# Mutating a nanobody against an Alteromonadales histidine kinase

The target was a histidine kinase from Alteromonadales, or possibly a single domain of it.

Target sequence: MEKTVLKSSGQKSESLSPPDLTGKHILVAEDNKINQMLIKAILKSTQAALTIVENGTQAVDAVMHTHFDLILMDIHMPEMDGNEAQRQISKSHADMPVIALTANVMTEDVKGYLAQGFVAHVGKPIDMNNLYQVLARFSTSSEP

Starting nanobody sequence: EVQLVESGGGLVQAGGSLRLSCVASGIIISSSPLAWYRQPPGNERDWVATIVLGLALYADSVKGRFTVSRDNAKNTLYLQMNSLEPEDTATYYCWDYQRNIWGQGTLVTVSS

The predicted pose of the binder on its target:
Amino acid sequence: MEKTVLKSSGQKSESLSPPDLTGKHILVAEDNKINQMLIKAILKSTQAALTIVENGTQAVDAVMHTHFDLILMDIHMPEMDGNEAQRQISKSHADMPVIALTANVMTEDVKGYLAQGFVAHVGKPIDMNNLYQVLARFSTSSEP
Amino acid sequence: EVQLVESGGGLVQAGGSLRLSCVASGIIISSSPLAWYRQPPGNERDWVATIVLGLALYADSVKGRFTVSRDNAKNTLYLQMNSLEPEDTATYYCWDYQRNIWGQGTLVTVSS
Repeated sequence: MEKTVLKSSGQKSESLSPPDLTGKHILVAEDNKINQMLIKAILKSTQAALTIVENGTQAVDAVMHTHFDLILMDIHMPEMDGNEAQRQISKSHADMPVIALTANVMTEDVKGYLAQGFVAHVGKPIDMNNLYQVLARFSTSSEP
Repeated sequence: EVQLVESGGGLVQAGGSLRLSCVASGIIISSSPLAWYRQPPGNERDWVATIVLGLALYADSVKGRFTVSRDNAKNTLYLQMNSLEPEDTATYYCWDYQRNIWGQGTLVTVSS
């Protein structure tokens, strides 16, 4: 058996690199100020441009006036929730990727989001590595 | 049991400095965004600073004067407060985002 310097491989939490989203513009619909700041902090390293709105009505309005490459949509917002906002956006922007932000990540809830046309989901409380993992497919180097 | 315990508060003259500590027990804090909030007397809690994996964000009112940092080996969150003003008088709380847990707070009083 070769004498090997012991490394702590697998003992450190592996951190994901932020995906490169340079040139992408993300719409974030989230009414909780702490979640807004967290998302902004997490996405800073991706180089994406961010627009943050506070409800579904503002999200629908923003999509009508500005180009976005994808949307992070909180499902549970007052006034117009994320499900209704997704339905309205899909009428005019059928190919807009919308990612659900939700506390409800049980299998039945996930099936519901996919059936409504969300392309992915991110559970709350928001975890940085999970958010990067979901966003990786939108990376500038791997964009379809 | 999971606890966050703030310390380092006290009375300081305007222009002075303090360093607050928030020691976590029962959890490892490196996996969660952490924040400092403050509650001025008679007011609601206001956000002060957030740290996420070495990225720090600050409220405009403290930008350039306060520095948030984390020591993962000591399981501790810090807030270095410089150039303190009477308006910084408040009870300061640390907060673990992932678990939605608050400490009991540490009082900072800045005298003119």

The site comprised the target's helical residues I34, N35, M37, L38, K40, A41, I42, K44 and M128, together with loop residues P125, I126 and D127. Numbering runs sequentially along each chain, without an antibody scheme, and all mutations were in the 112-residue nanobody. Every structure and binding outcome here was computed, not measured. The starting design could not be placed on the target with confidence.

## W95I and Y97V

Changing W95I and Y97V in CDR3 was computed to be unfavorable, and the starting design was kept. Two aromatic side chains became smaller, branched ones, but neither design had a reliable pose to explain the difference.

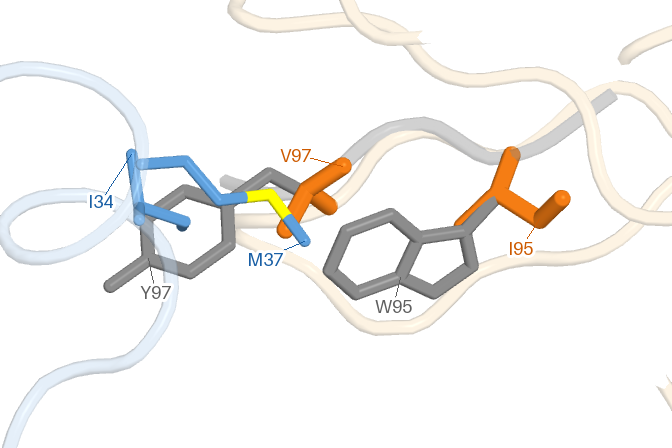
W95I and Y97V near target I34 and M37, with the old binder laid onto the new pose; old side chains are gray, new ones orange and target residues blue. The close-ups each come from a single predicted structure, whose polar contacts are dashed; the text follows the consensus of the predictions, so the two can differ.

## V52F and L55E

The CDR2 variant V52F with L55E scored above the start and became the best design so far. A credible pose emerged, with F52 against target M37, L38 and I42, while E55 touched target A41 and formed a salt bridge with K44. An aromatic ring suits that hydrophobic helix face and a carboxylate suits the lysine, so either may have helped.

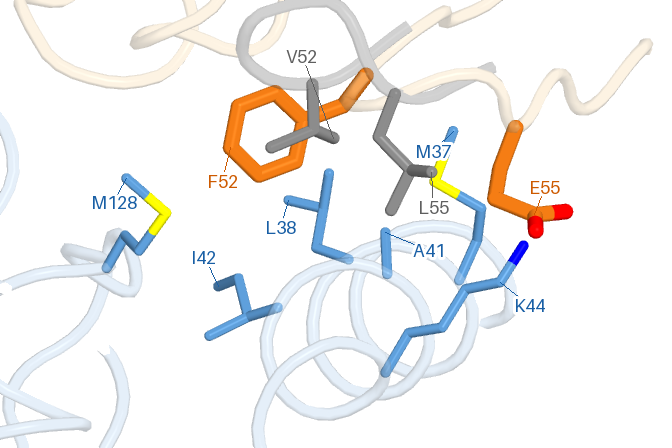
V52F and L55E with target M37, L38, A41, I42, K44 and M128.

## F52V and Q98N

Reverting F52V alongside Q98N in CDR3 was predicted to bind worse, so neither mutation was kept. F52 had covered target M37, L38 and I42, and Q98 had rested on target D127. With both shortened, the pose became uncertain, even though E55 was still present.

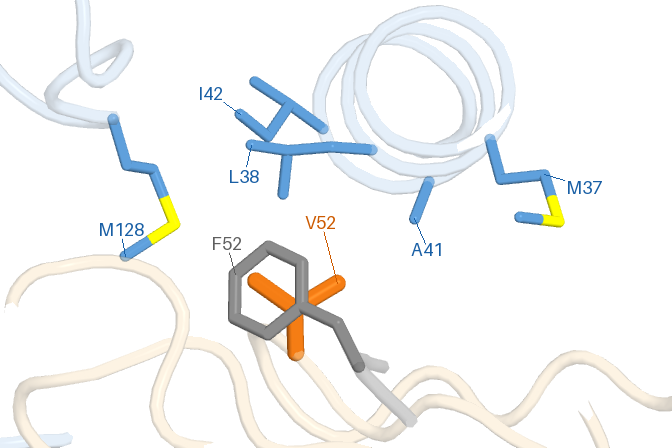
F52V with target M37, L38, A41, I42 and M128.

## I51K and L57D

I51K and L57D in CDR2 scored about level with the best design so far and were not adopted. I51 had only grazed target M37, and K51 made no consistent contact. L57 had touched target K33 and M37, whereas D57 kept only M37. Elsewhere, E55 gained packing against target K44, but F52 lost target M37 and L53 lost target A41. These two positions apparently tolerated the charges in this design.

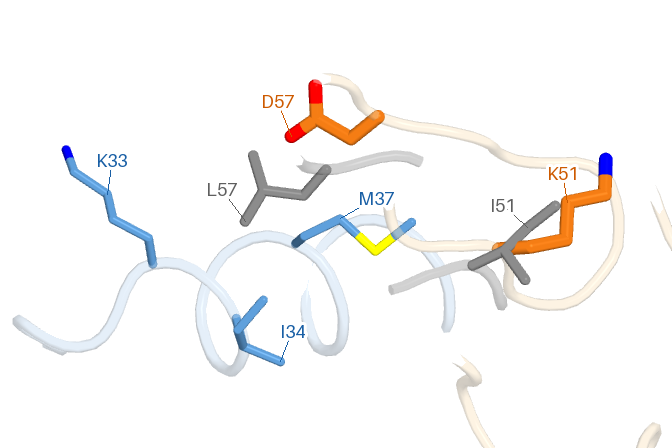
I51K and L57D with target K33, I34 and M37.

## F52H and A56I

The CDR2 pair F52H and A56I was computed to be strongly unfavorable and was dropped. No dependable pose remained. Histidine is more polar than phenylalanine and probably a poorer partner for target M37, L38 and I42, although extra bulk at A56, which had just brushed target M37, could also have contributed.

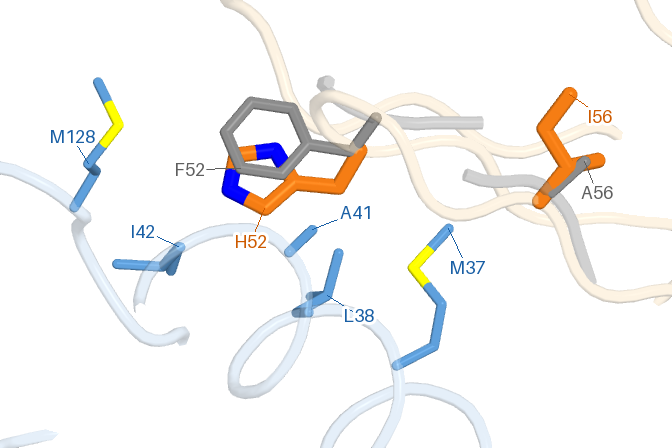
F52H and A56I laid onto the earlier design's pose, with target M37, L38, A41, I42 and M128.

## I28S and Y97S

With I28S in CDR1 and Y97S in CDR3, the variant scored far below the best design so far and was discarded. Its placement was uncertain. I28 had made no lasting contact, whereas Y97 had packed against target L38, P125 and I126 and hydrogen-bonded to N35 and the I126 backbone. Losing that bridge between helix and loop was the likelier cause.

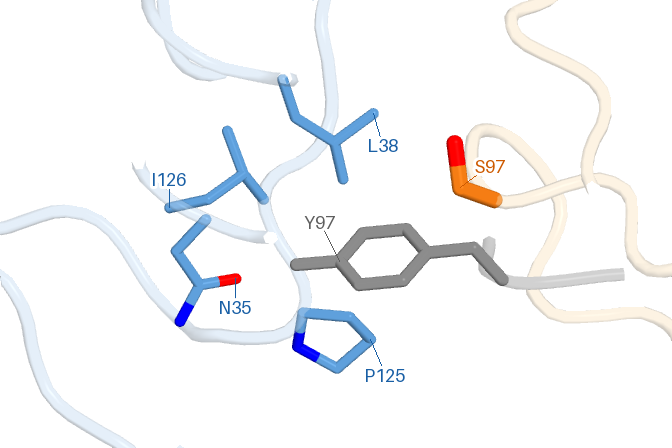
Y97S with target N35, L38, P125 and I126.

## Y97S and Q98N

Pairing Y97S with Q98N was predicted to bind worse, and the variant was set aside. Neither new residue held a steady contact, so Y97's packing and hydrogen bonds disappeared along with Q98's contact to target D127. F52 also lost target M37. The shorter CDR3 side chains presumably could not reach the surface.

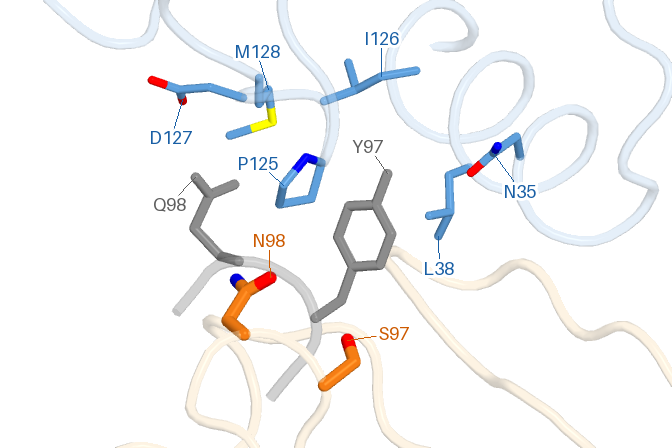
Y97S and Q98N with target N35, L38, P125, I126, D127 and M128.

## S31A and L53F

S31A in CDR1 with L53F in CDR2 was computed to be very unfavorable and went no further. S31 had not engaged the target consistently, while L53 had sat against target A41. The ring may have fitted poorly there, but the variant gave no reliable pose to check.

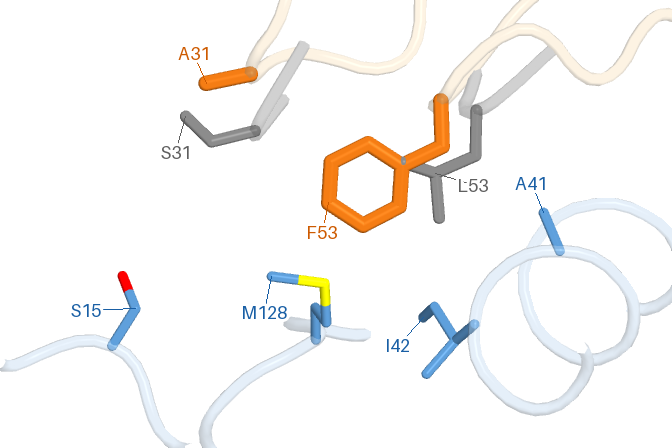
S31A and L53F with target S15, A41, I42 and M128.

## L57T and Y97K

The variant carrying L57T and Y97K was predicted to bind much worse and was not kept. It could not be placed confidently. Threonine offers less hydrophobic surface than the leucine that had touched target K33 and M37, and a flexible, charged lysine seems a poor substitute for a ring against target L38, P125 and I126.

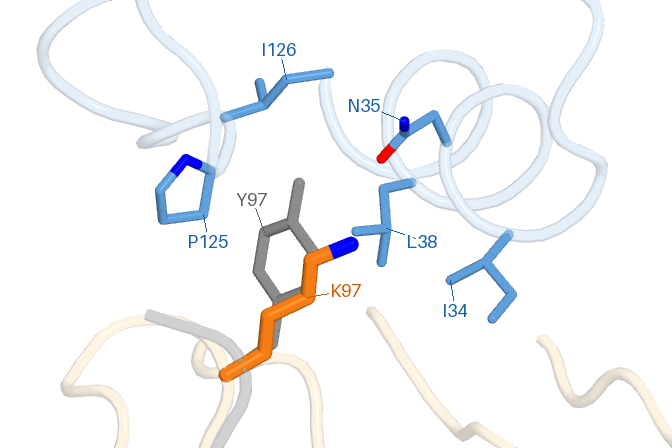
Y97K laid onto the earlier design's pose, with target I34, N35, L38, P125 and I126.

## L57V and Y97F

L57V with Y97F scored far below the best design so far, which stayed in place. Again the pose was unreliable. Phenylalanine keeps the ring but lacks the hydroxyl, suggesting that Y97's hydrogen bonding to target N35 and the I126 backbone mattered. However, L57V also shortened the side chain that had met target K33 and M37.

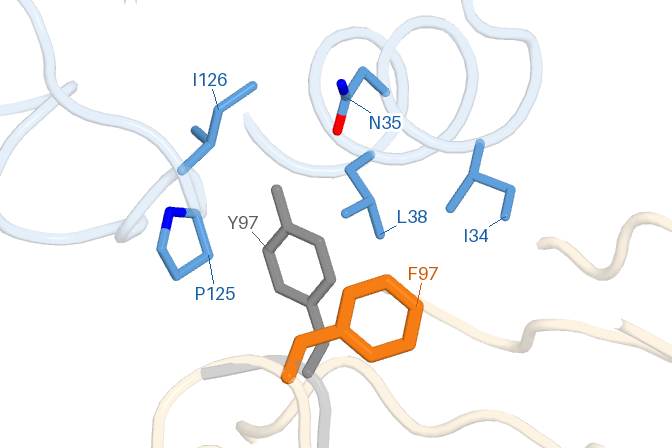
Y97F laid onto the earlier design's pose, with target I34, N35, L38, P125 and I126.

## I51F and L53V

Combining I51F and L53V in CDR2 was computed to be strongly unfavorable, and both were dropped. I51 had skimmed target M37 and L53 had touched target A41. Those modest contacts do not explain why the variant lacked a convincing pose.

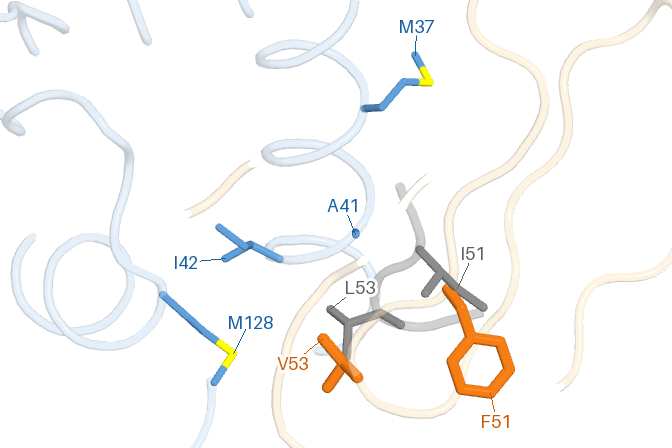
I51F and L53V with target M37, A41, I42 and M128.

## L57W and Q98M

L57W in CDR2 with Q98M in CDR3 was predicted to bind much better and became the best design so far. Where leucine had touched target K33 and M37, W57 lay across M37 and A41. M98 kept the contact with target D127 and added P125. Framework W47 gained target M37 as F52 lost it, and E55 lost target A41. Both mutations plausibly buried more nonpolar surface, but their contributions could not be separated.

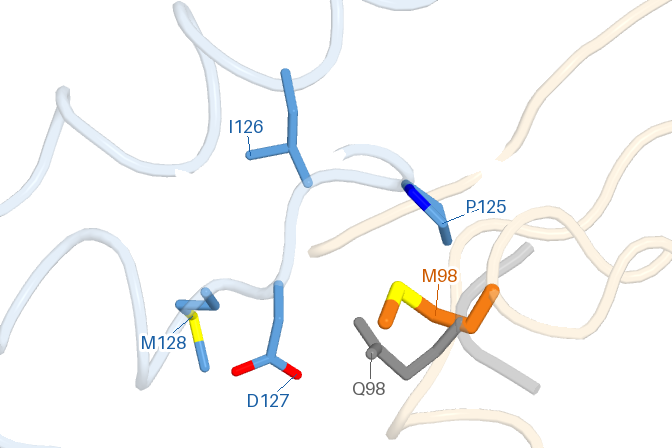
Q98M with target P125, I126, D127 and M128.

## F52L and L53F

F52L and L53F together scored far below the new best design so far and were discarded. Position 52 kept target L38 but exchanged I42 for A41. F53 retained leucine's contacts with target A41, I42 and M128 and added L38, while W95 reached target I34. The contacts alone do not explain the drop; perhaps the ring fitted better at position 52 than at 53.

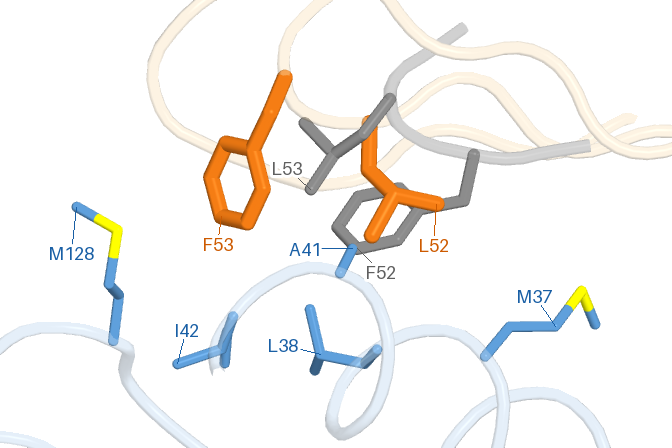
F52L and L53F with target M37, L38, A41, I42 and M128.

## W57I and Y97L

The W57I and Y97L variant was predicted to bind worse and was not retained. Its pose differed, with I57 against target K33, I34 and M37 where tryptophan had covered M37 and A41. L97 only grazed target I34 and L38, losing tyrosine's hydrogen bonds and its packing against target P125 and I126. Aliphatic side chains apparently could not hold the arrangement the two aromatics had.

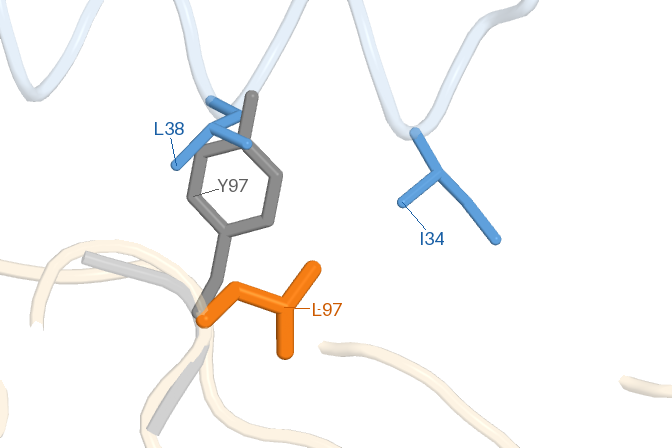
Y97L near target I34 and L38, with the old binder laid onto the new pose.

## Y97S and M98N

Y97S with M98N was computed to be highly unfavorable and was set aside. The two small polar residues replaced those that had gripped target P125, I126 and D127 and linked them to the helix at I34, N35 and L38. No trustworthy pose remained, consistent with CDR3 serving as an anchor.

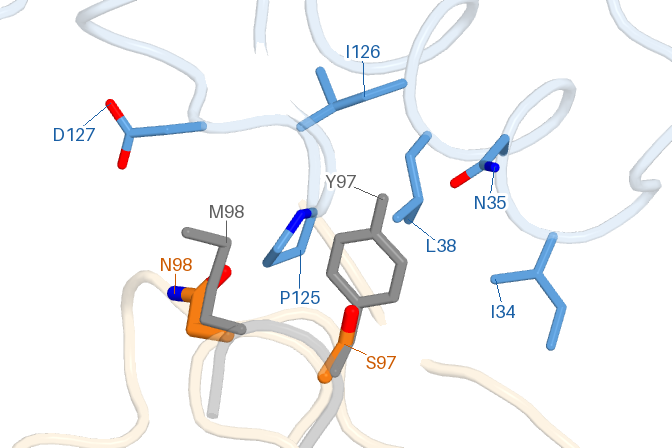
Y97S and M98N laid onto the earlier design's pose, with target I34, N35, L38, P125, I126 and D127.

## L53K

On its own, L53K was predicted to bind much worse, so leucine stayed. L53 had packed against target A41, I42 and M128, whereas lysine kept only M128, and W95 picked up target I34. A charge probably suited this nonpolar patch poorly. Since variants with phenylalanine or valine here also scored lower, leucine's shape may have mattered too.

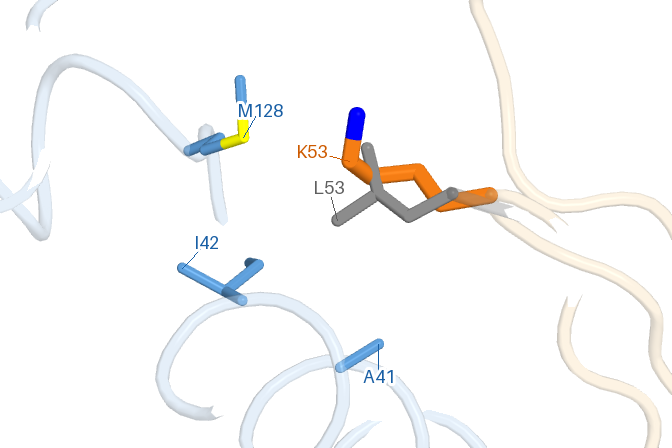
L53K with target A41, I42 and M128.

## P33Y

P33Y in CDR1 scored far below the best design so far and was not kept. Proline had touched target L38. Tyrosine retained that contact, packed against target I34 and hydrogen-bonded to its backbone, and W95 also reached I34. However, L53 lost target A41 and I42. The larger residue may have shifted the interface, or the loop may have depended on proline's rigidity.

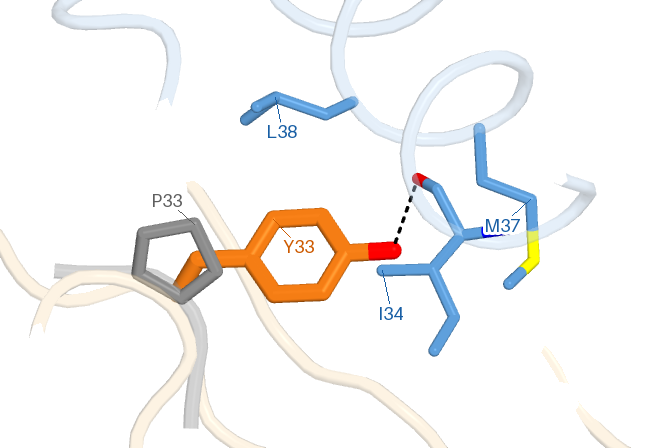
P33Y with target I34, M37 and L38.

## T50F

The single CDR2 mutation T50F was computed to be favorable and was carried forward. Threonine had made no steady contact, whereas phenylalanine reached target I34, M37 and L38, probably filling unused space over the helix. F52 gained target M128, and E55 gained packing against target A41 and K44. L53 lost target A41 and I42, as it had with P33Y, so that loss was not decisive by itself.

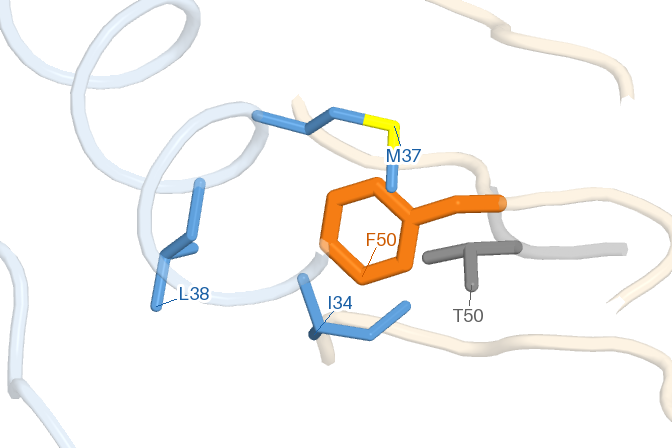
T50F with target I34, M37 and L38.

## The resulting design

The best design overall carried T50F, V52F, L55E, L57W and Q98M. It was predicted to bind far better than the start, and its modelled interface was confident.

Final nanobody sequence: EVQLVESGGGLVQAGGSLRLSCVASGIIISSSPLAWYRQPPGNERDWVAFIFLGEAWYADSVKGRFTVSRDNAKNTLYLQMNSLEPEDTATYYCWDYMRNIWGQGTLVTVSS

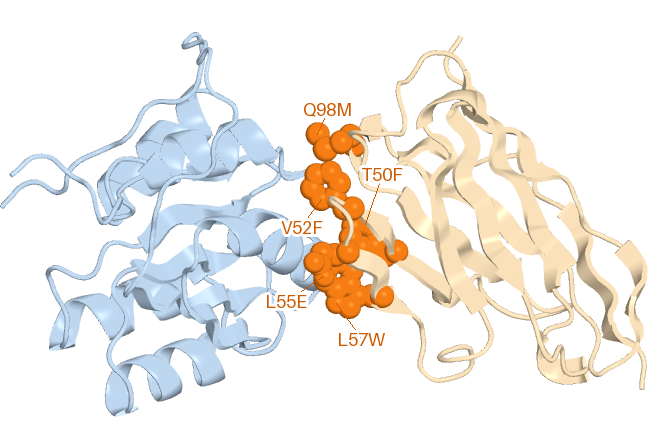
The whole final complex, with the target pale blue, the binder pale orange and side chains that differ from the start as orange spheres.

## What this target wants from a binder

The predictions favored broad aromatic coverage of the target's hydrophobic helix face. Binder F50 covered target I34, M37 and L38; F52 covered L38, A41, I42 and M128; and W57 covered M37 and A41. Binder W47, W95 and P33 completed that surface, with L53 against target M128. Of the retained mutations, only T50F was tested alone.

At the edges, the models favored an acidic residue at binder position 55 to pair with target K44, and methionine at 98 against target P125 and D127. Tyrosine at 97 joined helix and loop, combining packing with hydrogen bonds to target N35 and the I126 backbone. Every variant replacing it scored lower, though each carried a second mutation.

The clearest things to avoid were lysine at binder position 53 and tyrosine at 33, each computed to be strongly unfavorable alone. Paired mutations also argued against smaller or more polar residues at 52 and against shortening 97 and 98. Extra contacts did not guarantee a better prediction: added bulk was most clearly favored at position 50, where it reached hydrophobic surface that the old side chain had left unused.